# Changes to a minibinder against a pentatricopeptide repeat protein

The target was a pentatricopeptide repeat-containing protein from Pentapetalae.

Target sequence: MKADKIWKFSSFLCIMEHYANRGDIHNSEKMFHRMRQAGYVSRARPYQTLLQAYINAKAPAYGIRERMKADNIFPNKSFAGQLAQVDAFRKTAVSDLLD

Starting binder: MSEDEKIEKVIKKAIKFLNKDSPLSDEEEEEILKIIEEILKILKKIPENSKTGKILTKLFDKLIDKIF

In silico complex, binder last:
């Protein structure tokens, strides 16, 4: 039986931000999953932090927009900028092949 | 208390919990979370590739695994 106690949103986010700032996608996704199980992903902040992990790792975030729509998360201006940065990593990979 | 003594104290607290074999109480989980937050504050102040930074990163990862 799960304990009644749930870690605070800020505690999960703090740990996730540490991994994201290091570009550690694996552990960032692991913490995001736990935040989702705790019901905390109805806010934009966990997705913004997850996108930061992909940005710092210079890696594309395949499927992220579909995940956001499923959680009713809609980008604002800053969030859209993060999405554009992650999309550029796909374009960069293609650009390397064009020469 | 010097910065080095503060870091040593945090390391000792982390090792104490990592050496426990028994299931964690709710109080122990909260204490470990506070230790994790202290480690993260220290890691913001020091080079991550330093000897101390590497030790604290390992302790952080082990504490996370202990809780999850």
């Amino acid at each position: 039986m799960k304990a009644d106690k749930i870690w605070k949103f800020s505690s999960f986010l703090c740990i996730m931000e540490h991994y994201a700032n290091r570009g550690d996608i694996h552990n960032s996704e692991k913490m995001f999953h736990r935040m989702r199980q705790a019901g905390y992903v109805s806010r934009a902040r966990p997705y913004q932090t997850l996108l930061q992990a992909y940005i710092n790792a210079k890696a594309p975030a395949y499927g992220i927009r579909e995940r956001m729509k499923a959680d009713n998360i809609f980008p604002n201006k800053s969030f859209a900028g993060q999405l554009a940065q992650v999309d550029a990593f796909r374009k960069t990979a293609v650009s390397d092949l064009l020469d | 208390m010097s910065e080095d003594e503060k870091i040593e104290k945090v390391i000792k607290k982390a090792i104490k919990f990592l050496n426990k074999d028994s299931p964690l109480s709710d109080e122990e989980e909260e204490e470990i979370l506070k230790i994790i937050e202290e480690i993260l504050k220290i890691l913001k102040k020091i080079p991550e590739n330093s000897k101390t930074g590497k030790i604290l990163t390992k302790l952080f990862d082990k504490l996370i695994d202990k809780i999850f």

All structures and shifts in binding were predicted by computation, and none was checked by experiment.

## Trial 1: E29L+E30D+F60Y

The binder's E29 and E30 sat in helix 2 and F60 in helix 3, their partners unknown because the starting design had no reliable docking position. The variant was predicted to bind more weakly. It could not be placed either, leaving the loss unexplained, and the start remained the template.

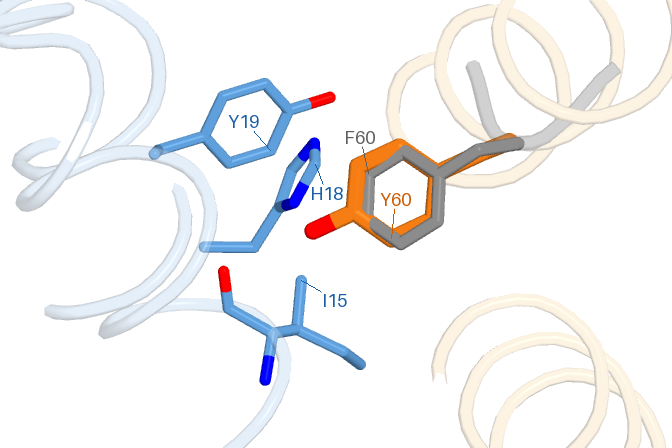
F60Y with target I15, H18 and Y19, showing the old side chain in gray, the new in orange and target residues in blue. Each close-up shows one of several predicted models, with close polar atoms joined by dashes; the description keeps to bonds found in a majority of the models.

## Trial 2: D26R

D26, in helix 2, likewise had no assignable partner. The predicted outcome of reversing its charge was a gain of affinity, and this became the template. The binder now docked, with R26 grazing target I6. Removing an acid near target D4 may have helped.

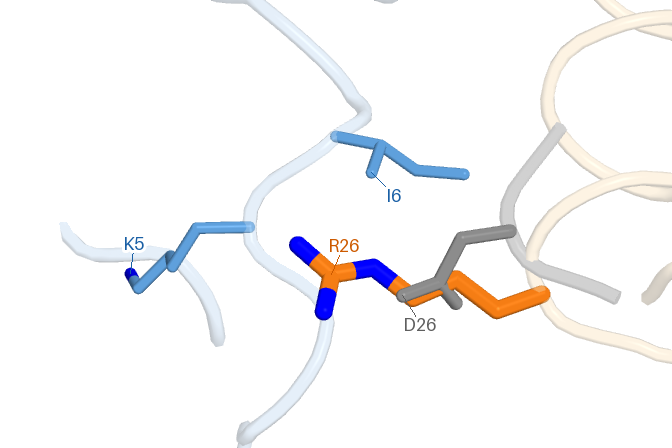
D26R with target K5 and I6.

## Trial 3: E37L+E48R+T57Q

E37 in helix 2 hydrogen-bonded to target S11, while loop residue E48 and T57 in helix 3 brushed target R22. Modelling indicated improved binding, and all three changes were kept. L37 rested against target S11 and Q57 hydrogen-bonded to target H18. R48 lay against target R22 despite their like charges, and binder D61 lost its salt bridge to that arginine. The new contacts presumably outweighed these costs.

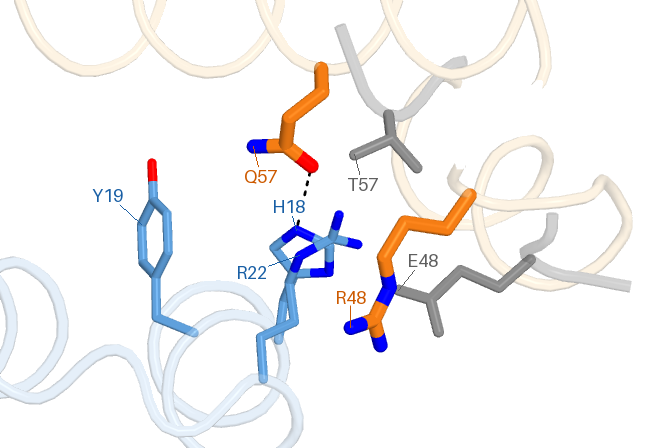
T57Q and E48R with target H18, Y19 and R22.

## Trial 4: R48E+F60L

R48 leaned on target R22, and F60 covered target I15, H18 and Y19. After these changes, the binder was expected to bind about as tightly as the template, which was retained. E48 formed a salt bridge with target R22, while L60 lost target I15. Binder L37 and I64 picked up target C14 and Y19, respectively. These gains may have offset the loss of the ring.

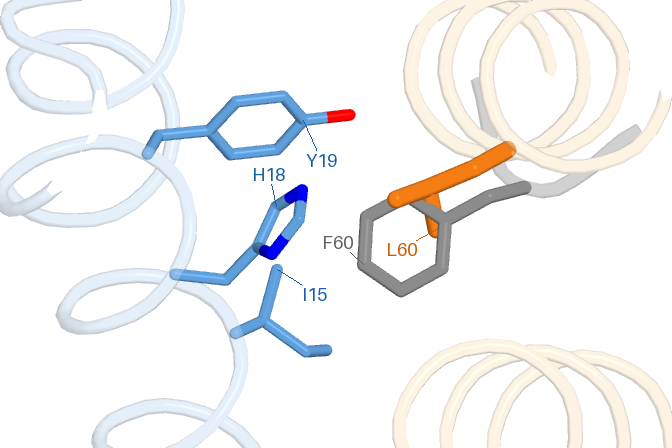
F60L with target I15, H18 and Y19.

## Trial 5: E29R+E30K+D65N

E29 had no lasting contact, E30 lay on target W7 near the acidic D4, and D65 in helix 3 formed a salt bridge with target K30. The target was predicted to be bound better, making this the template. R29 reached target I6, binder K30 had no stable partner, and N65 only skimmed target K30. Binder L43 also met target H18, and R48 hydrogen-bonded to the backbone of target N21. Relief of repulsion near target D4 was a plausible contributor.

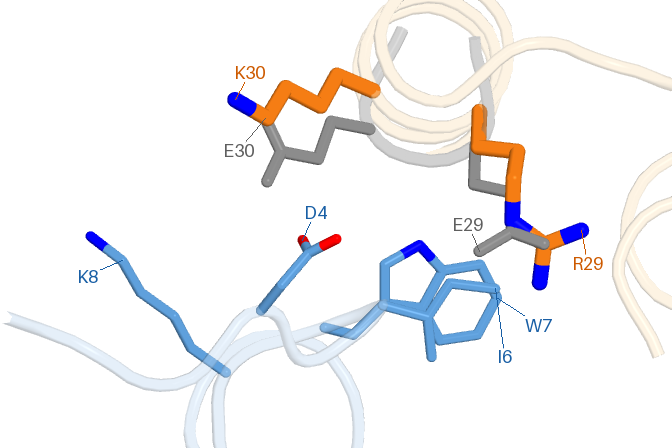
E30K and E29R with target D4, I6, W7 and K8.

## Trial 6: L43W+F60D+I67L

L43 in helix 2 touched target H18, F60 covered target I15, H18 and Y19, and I67 in helix 3 met target W7. The variant lost much of its computed affinity. The binder shifted, and none of the new residues held a contact. A carboxylate in place of the phenyl ring was a likely culprit, though the bulky tryptophan could have contributed.

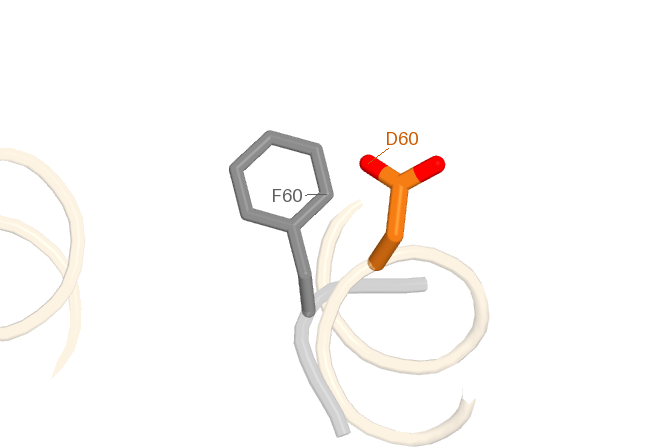
F60D, with the old binder overlaid on the new pose and no target residue within drawing range.

## Trial 7: L33F+L40D+F68M

In helix 2, L33 contacted target W7 and S11, and L40 target C14, I15 and H18. The binder's terminal F68 lay against target W7, F12 and R34. Far weaker binding was predicted. F33 traded target W7 for I15, M68 traded target F12 for M31, and D40 made only a hydrogen bond to target H18. That bond probably could not repay the lost hydrophobic packing.

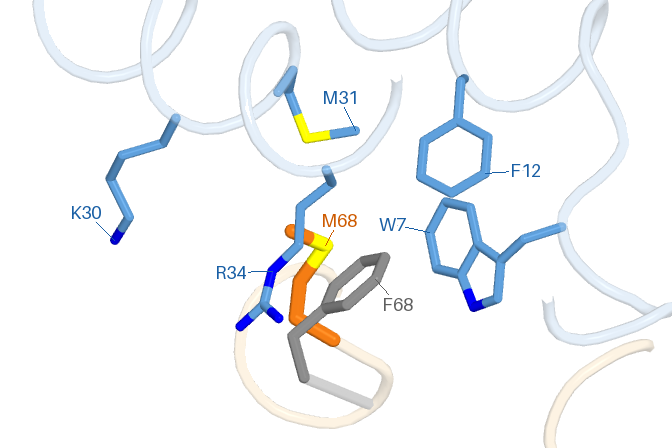
F68M with target W7, F12, K30, M31 and R34.

## Trial 8: F60H

Only F60, spanning target I15, H18 and Y19, was changed. The predicted outcome was a large loss of affinity. No dependable docking remained, suggesting that a smaller, more polar ring could not supply the hydrophobic surface needed here.

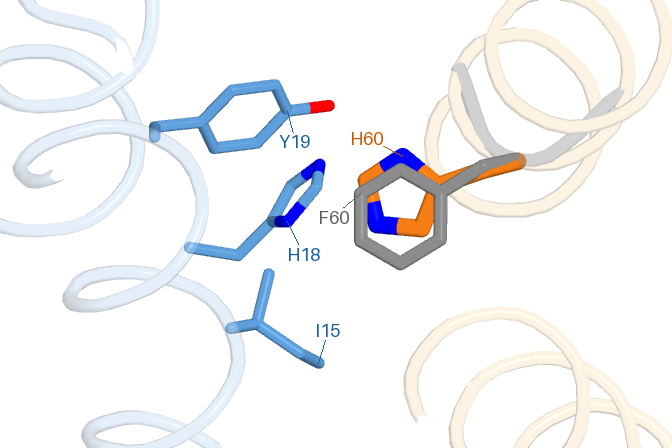
F60H overlaid on the template's pose, with target I15, H18 and Y19.

## Trial 9: F68K

Lysine replaced the ring that lay against target W7, F12 and R34. The calculation gave severely impaired binding. The binder could no longer be placed reliably, probably because lysine gave up aromatic packing and brought positive charge toward target R34.

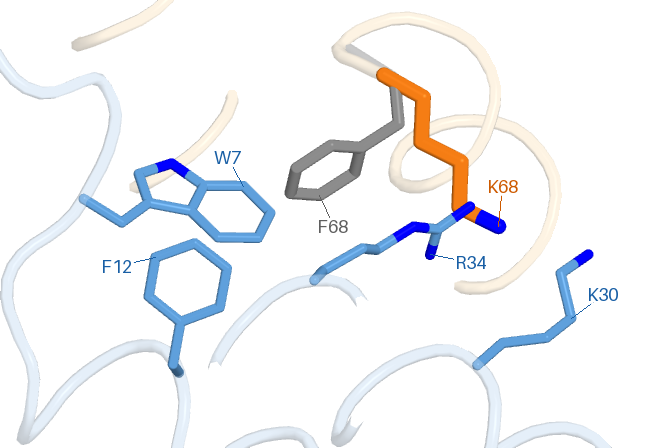
F68K overlaid on the template's pose, with target W7, F12, K30 and R34.

## Trial 10: L40T

L40 nestled against target C14, I15 and H18. With threonine there, the binder was expected to hold the target far less tightly. Its position became uncertain, presumably because the shorter, polar side chain covered this patch poorly.

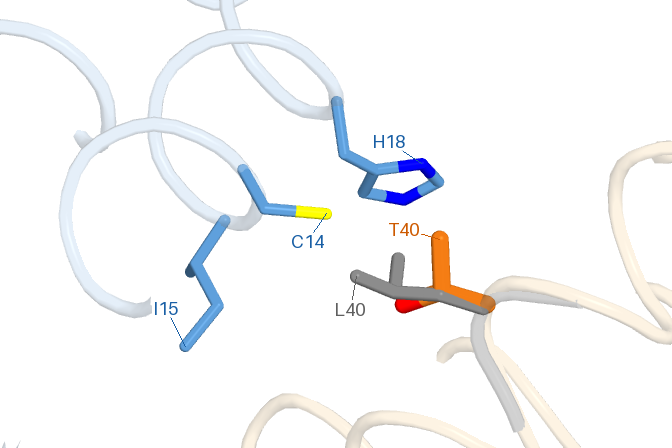
L40T overlaid on the template's pose, with target C14, I15 and H18.

## Trial 11: R29S+F68Y

R29 rested on target I6, and F68 on target W7, F12 and R34. In the prediction, the target was bound far worse than by the template. S29 hardly reached target I6, and Y68 kept only target R34. The added hydroxyl may have drawn the ring away from its aromatic partners, although the two effects could not be separated.

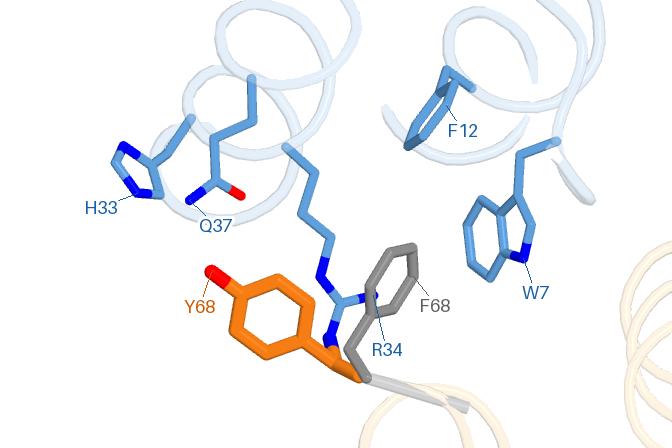
F68Y with target W7, F12, H33, R34 and Q37.

## Trial 12: L33F+L40T+F68Y

L33 touched target W7 and S11, L40 the patch around target C14, and F68 target W7, F12 and R34. The variant's modelled affinity fell sharply. There was no trustworthy complex to inspect, but L40T alone had already caused a large predicted loss and may have sufficed here.

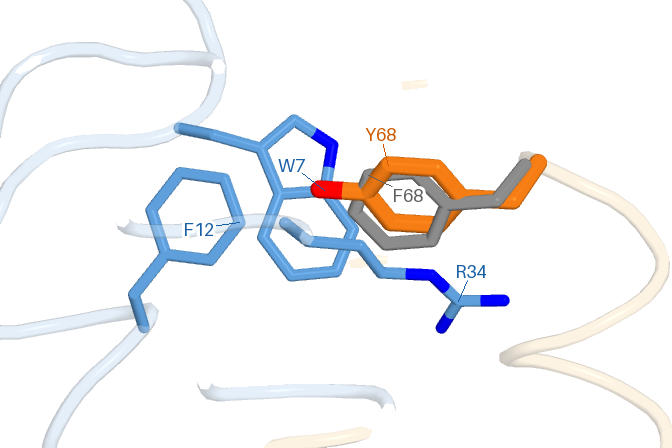
F68Y with target W7, F12 and R34.

## Trial 13: L40I+I64V

L40 contacted target C14, I15 and H18, and I64 in helix 3 also met target I15. The variant was predicted to bind more strongly and became the template. I40 kept target C14 and H18, and V64 kept target I15. Binder R29 gained target W7, L37 gained target C14, and N65 hydrogen-bonded to target R34. Reshaping these side chains without adding polarity may have let the helices settle more snugly.

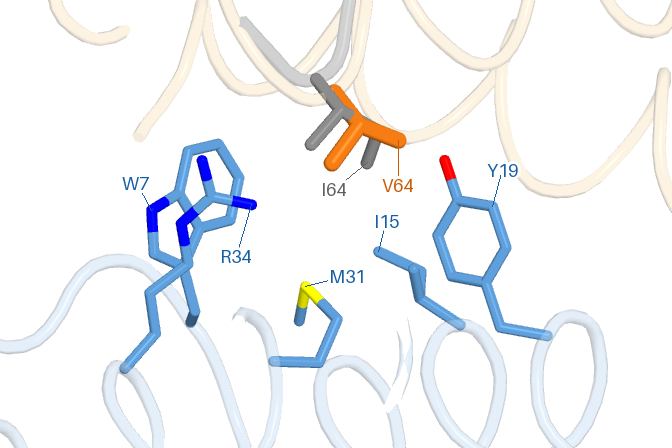
I64V with target W7, I15, Y19, M31 and R34.

## Trial 14: L43N+N49K+F60L

L43 lay on target H18, loop residue N49 had no regular partner, and F60 spanned target I15, H18 and Y19. The predicted outcome was a loss of affinity. L60 retained only target H18, which N43 scarcely reached, and K49 stayed free. Binder V64 lost target I15, and N65 its bond to target R34. Unlike in trial 4, no new salt bridge accompanied F60L, so the thinner packing perhaps went uncompensated.

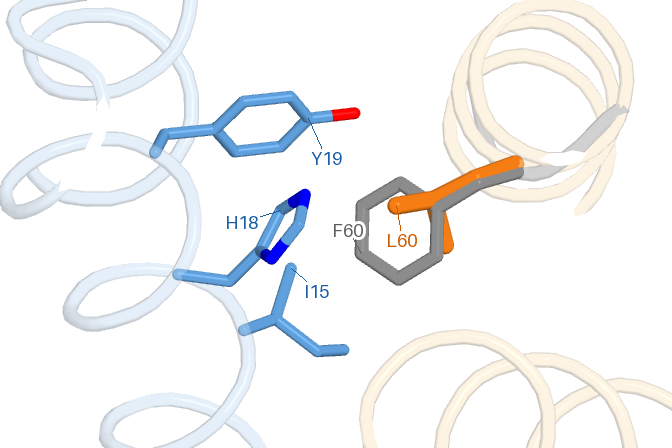
F60L with target I15, H18 and Y19.

## Trial 15: R26M+I36L+Q57A

R26 formed a salt bridge with target D4 and touched target I6. I36 in helix 2 met target I15, and Q57 hydrogen-bonded to target H18 and R22. Modelling indicated greatly impaired binding. M26 and L36 made only glancing contacts, and A57 none that persisted. Losing the salt bridge and hydrogen bonds together probably mattered.

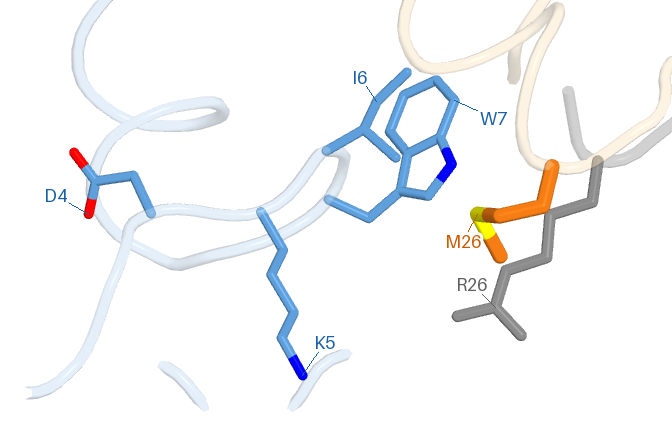
R26M with target D4, K5, I6 and W7.

## Trial 16: L43F+D61P+V64M

L43 touched target H18, D61 in helix 3 hydrogen-bonded to target Y19, and V64 met target I15. The changed binder was expected to bind much less tightly. It docked differently, with F43 on target C14, I15 and H18, and P61 and M64 disengaged. Proline may have distorted the helix, or the larger side chains may have prevented the earlier fit.

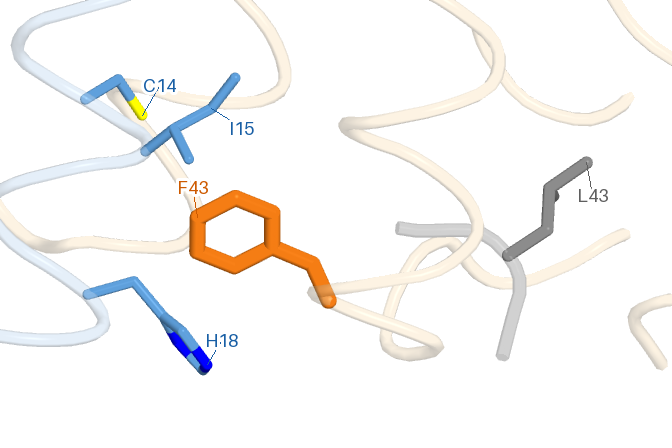
L43F with target C14, I15 and H18, the old binder overlaid on the new pose.

## Trial 17: V64L+I67K+F68L

V64 met target I15 and I67 target W7, while F68 now sat among target W7, F12, I15, M31 and R34. The target was predicted to be bound far worse. The binder adopted another orientation in which none of the three stayed engaged, suggesting that its hydrophobic C-terminal end had been an anchor.

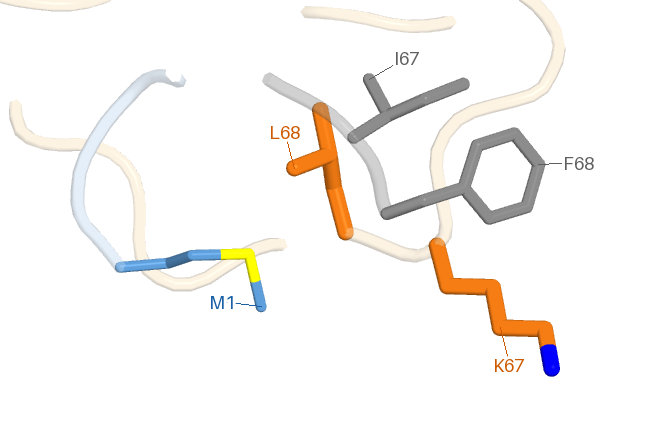
F68L and I67K with target M1, the old binder overlaid on the new pose.

## The resulting design and the target's preferences

The best design came from trial 13 and carried D26R+E29R+E30K+E37L+L40I+E48R+T57Q+I64V+D65N. It was predicted to bind far better than the start, through a confidently modelled interface.

Final binder: MSEDEKIEKVIKKAIKFLNKDSPLSREERKEILKIILEIIKILKKIPRNSKTGKILQKLFDKLVNKIF

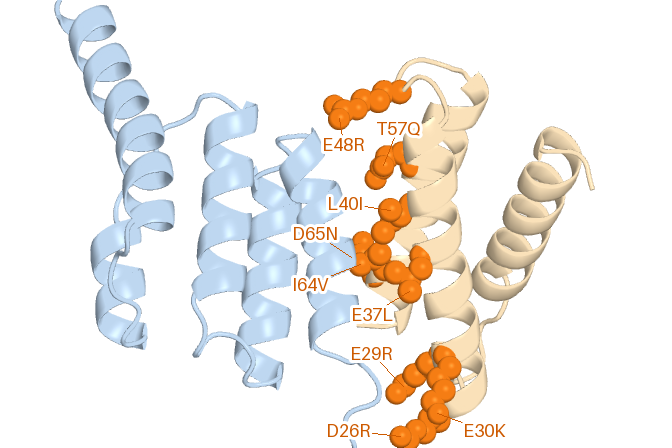
The final complex, with the target pale blue, the binder pale orange and side chains that differ from the start as orange spheres.

The predictions favored a hydrophobic face on binder helices 2 and 3, with three positions singled out by individual changes. Position 60 preferred phenylalanine against target I15, H18 and Y19, with leucine tolerated in one combination. Position 68 preferred phenylalanine beside target W7, F12 and R34, and position 40 leucine or isoleucine against target C14 and H18. The binder's aliphatic L33, I36, L37, L43, V64 and I67 completed the face.

Around it, the predictions favored arginine at 26 facing target D4 and, within combined changes, fewer acids nearby and hydrogen-bonding side chains at 57 (to target H18 and R22) and 65 (to target K30 and R34). They disfavored polar or charged replacements at 40, 60 and 68, and combinations that put a bulky aromatic at 43 or proline in helix 3.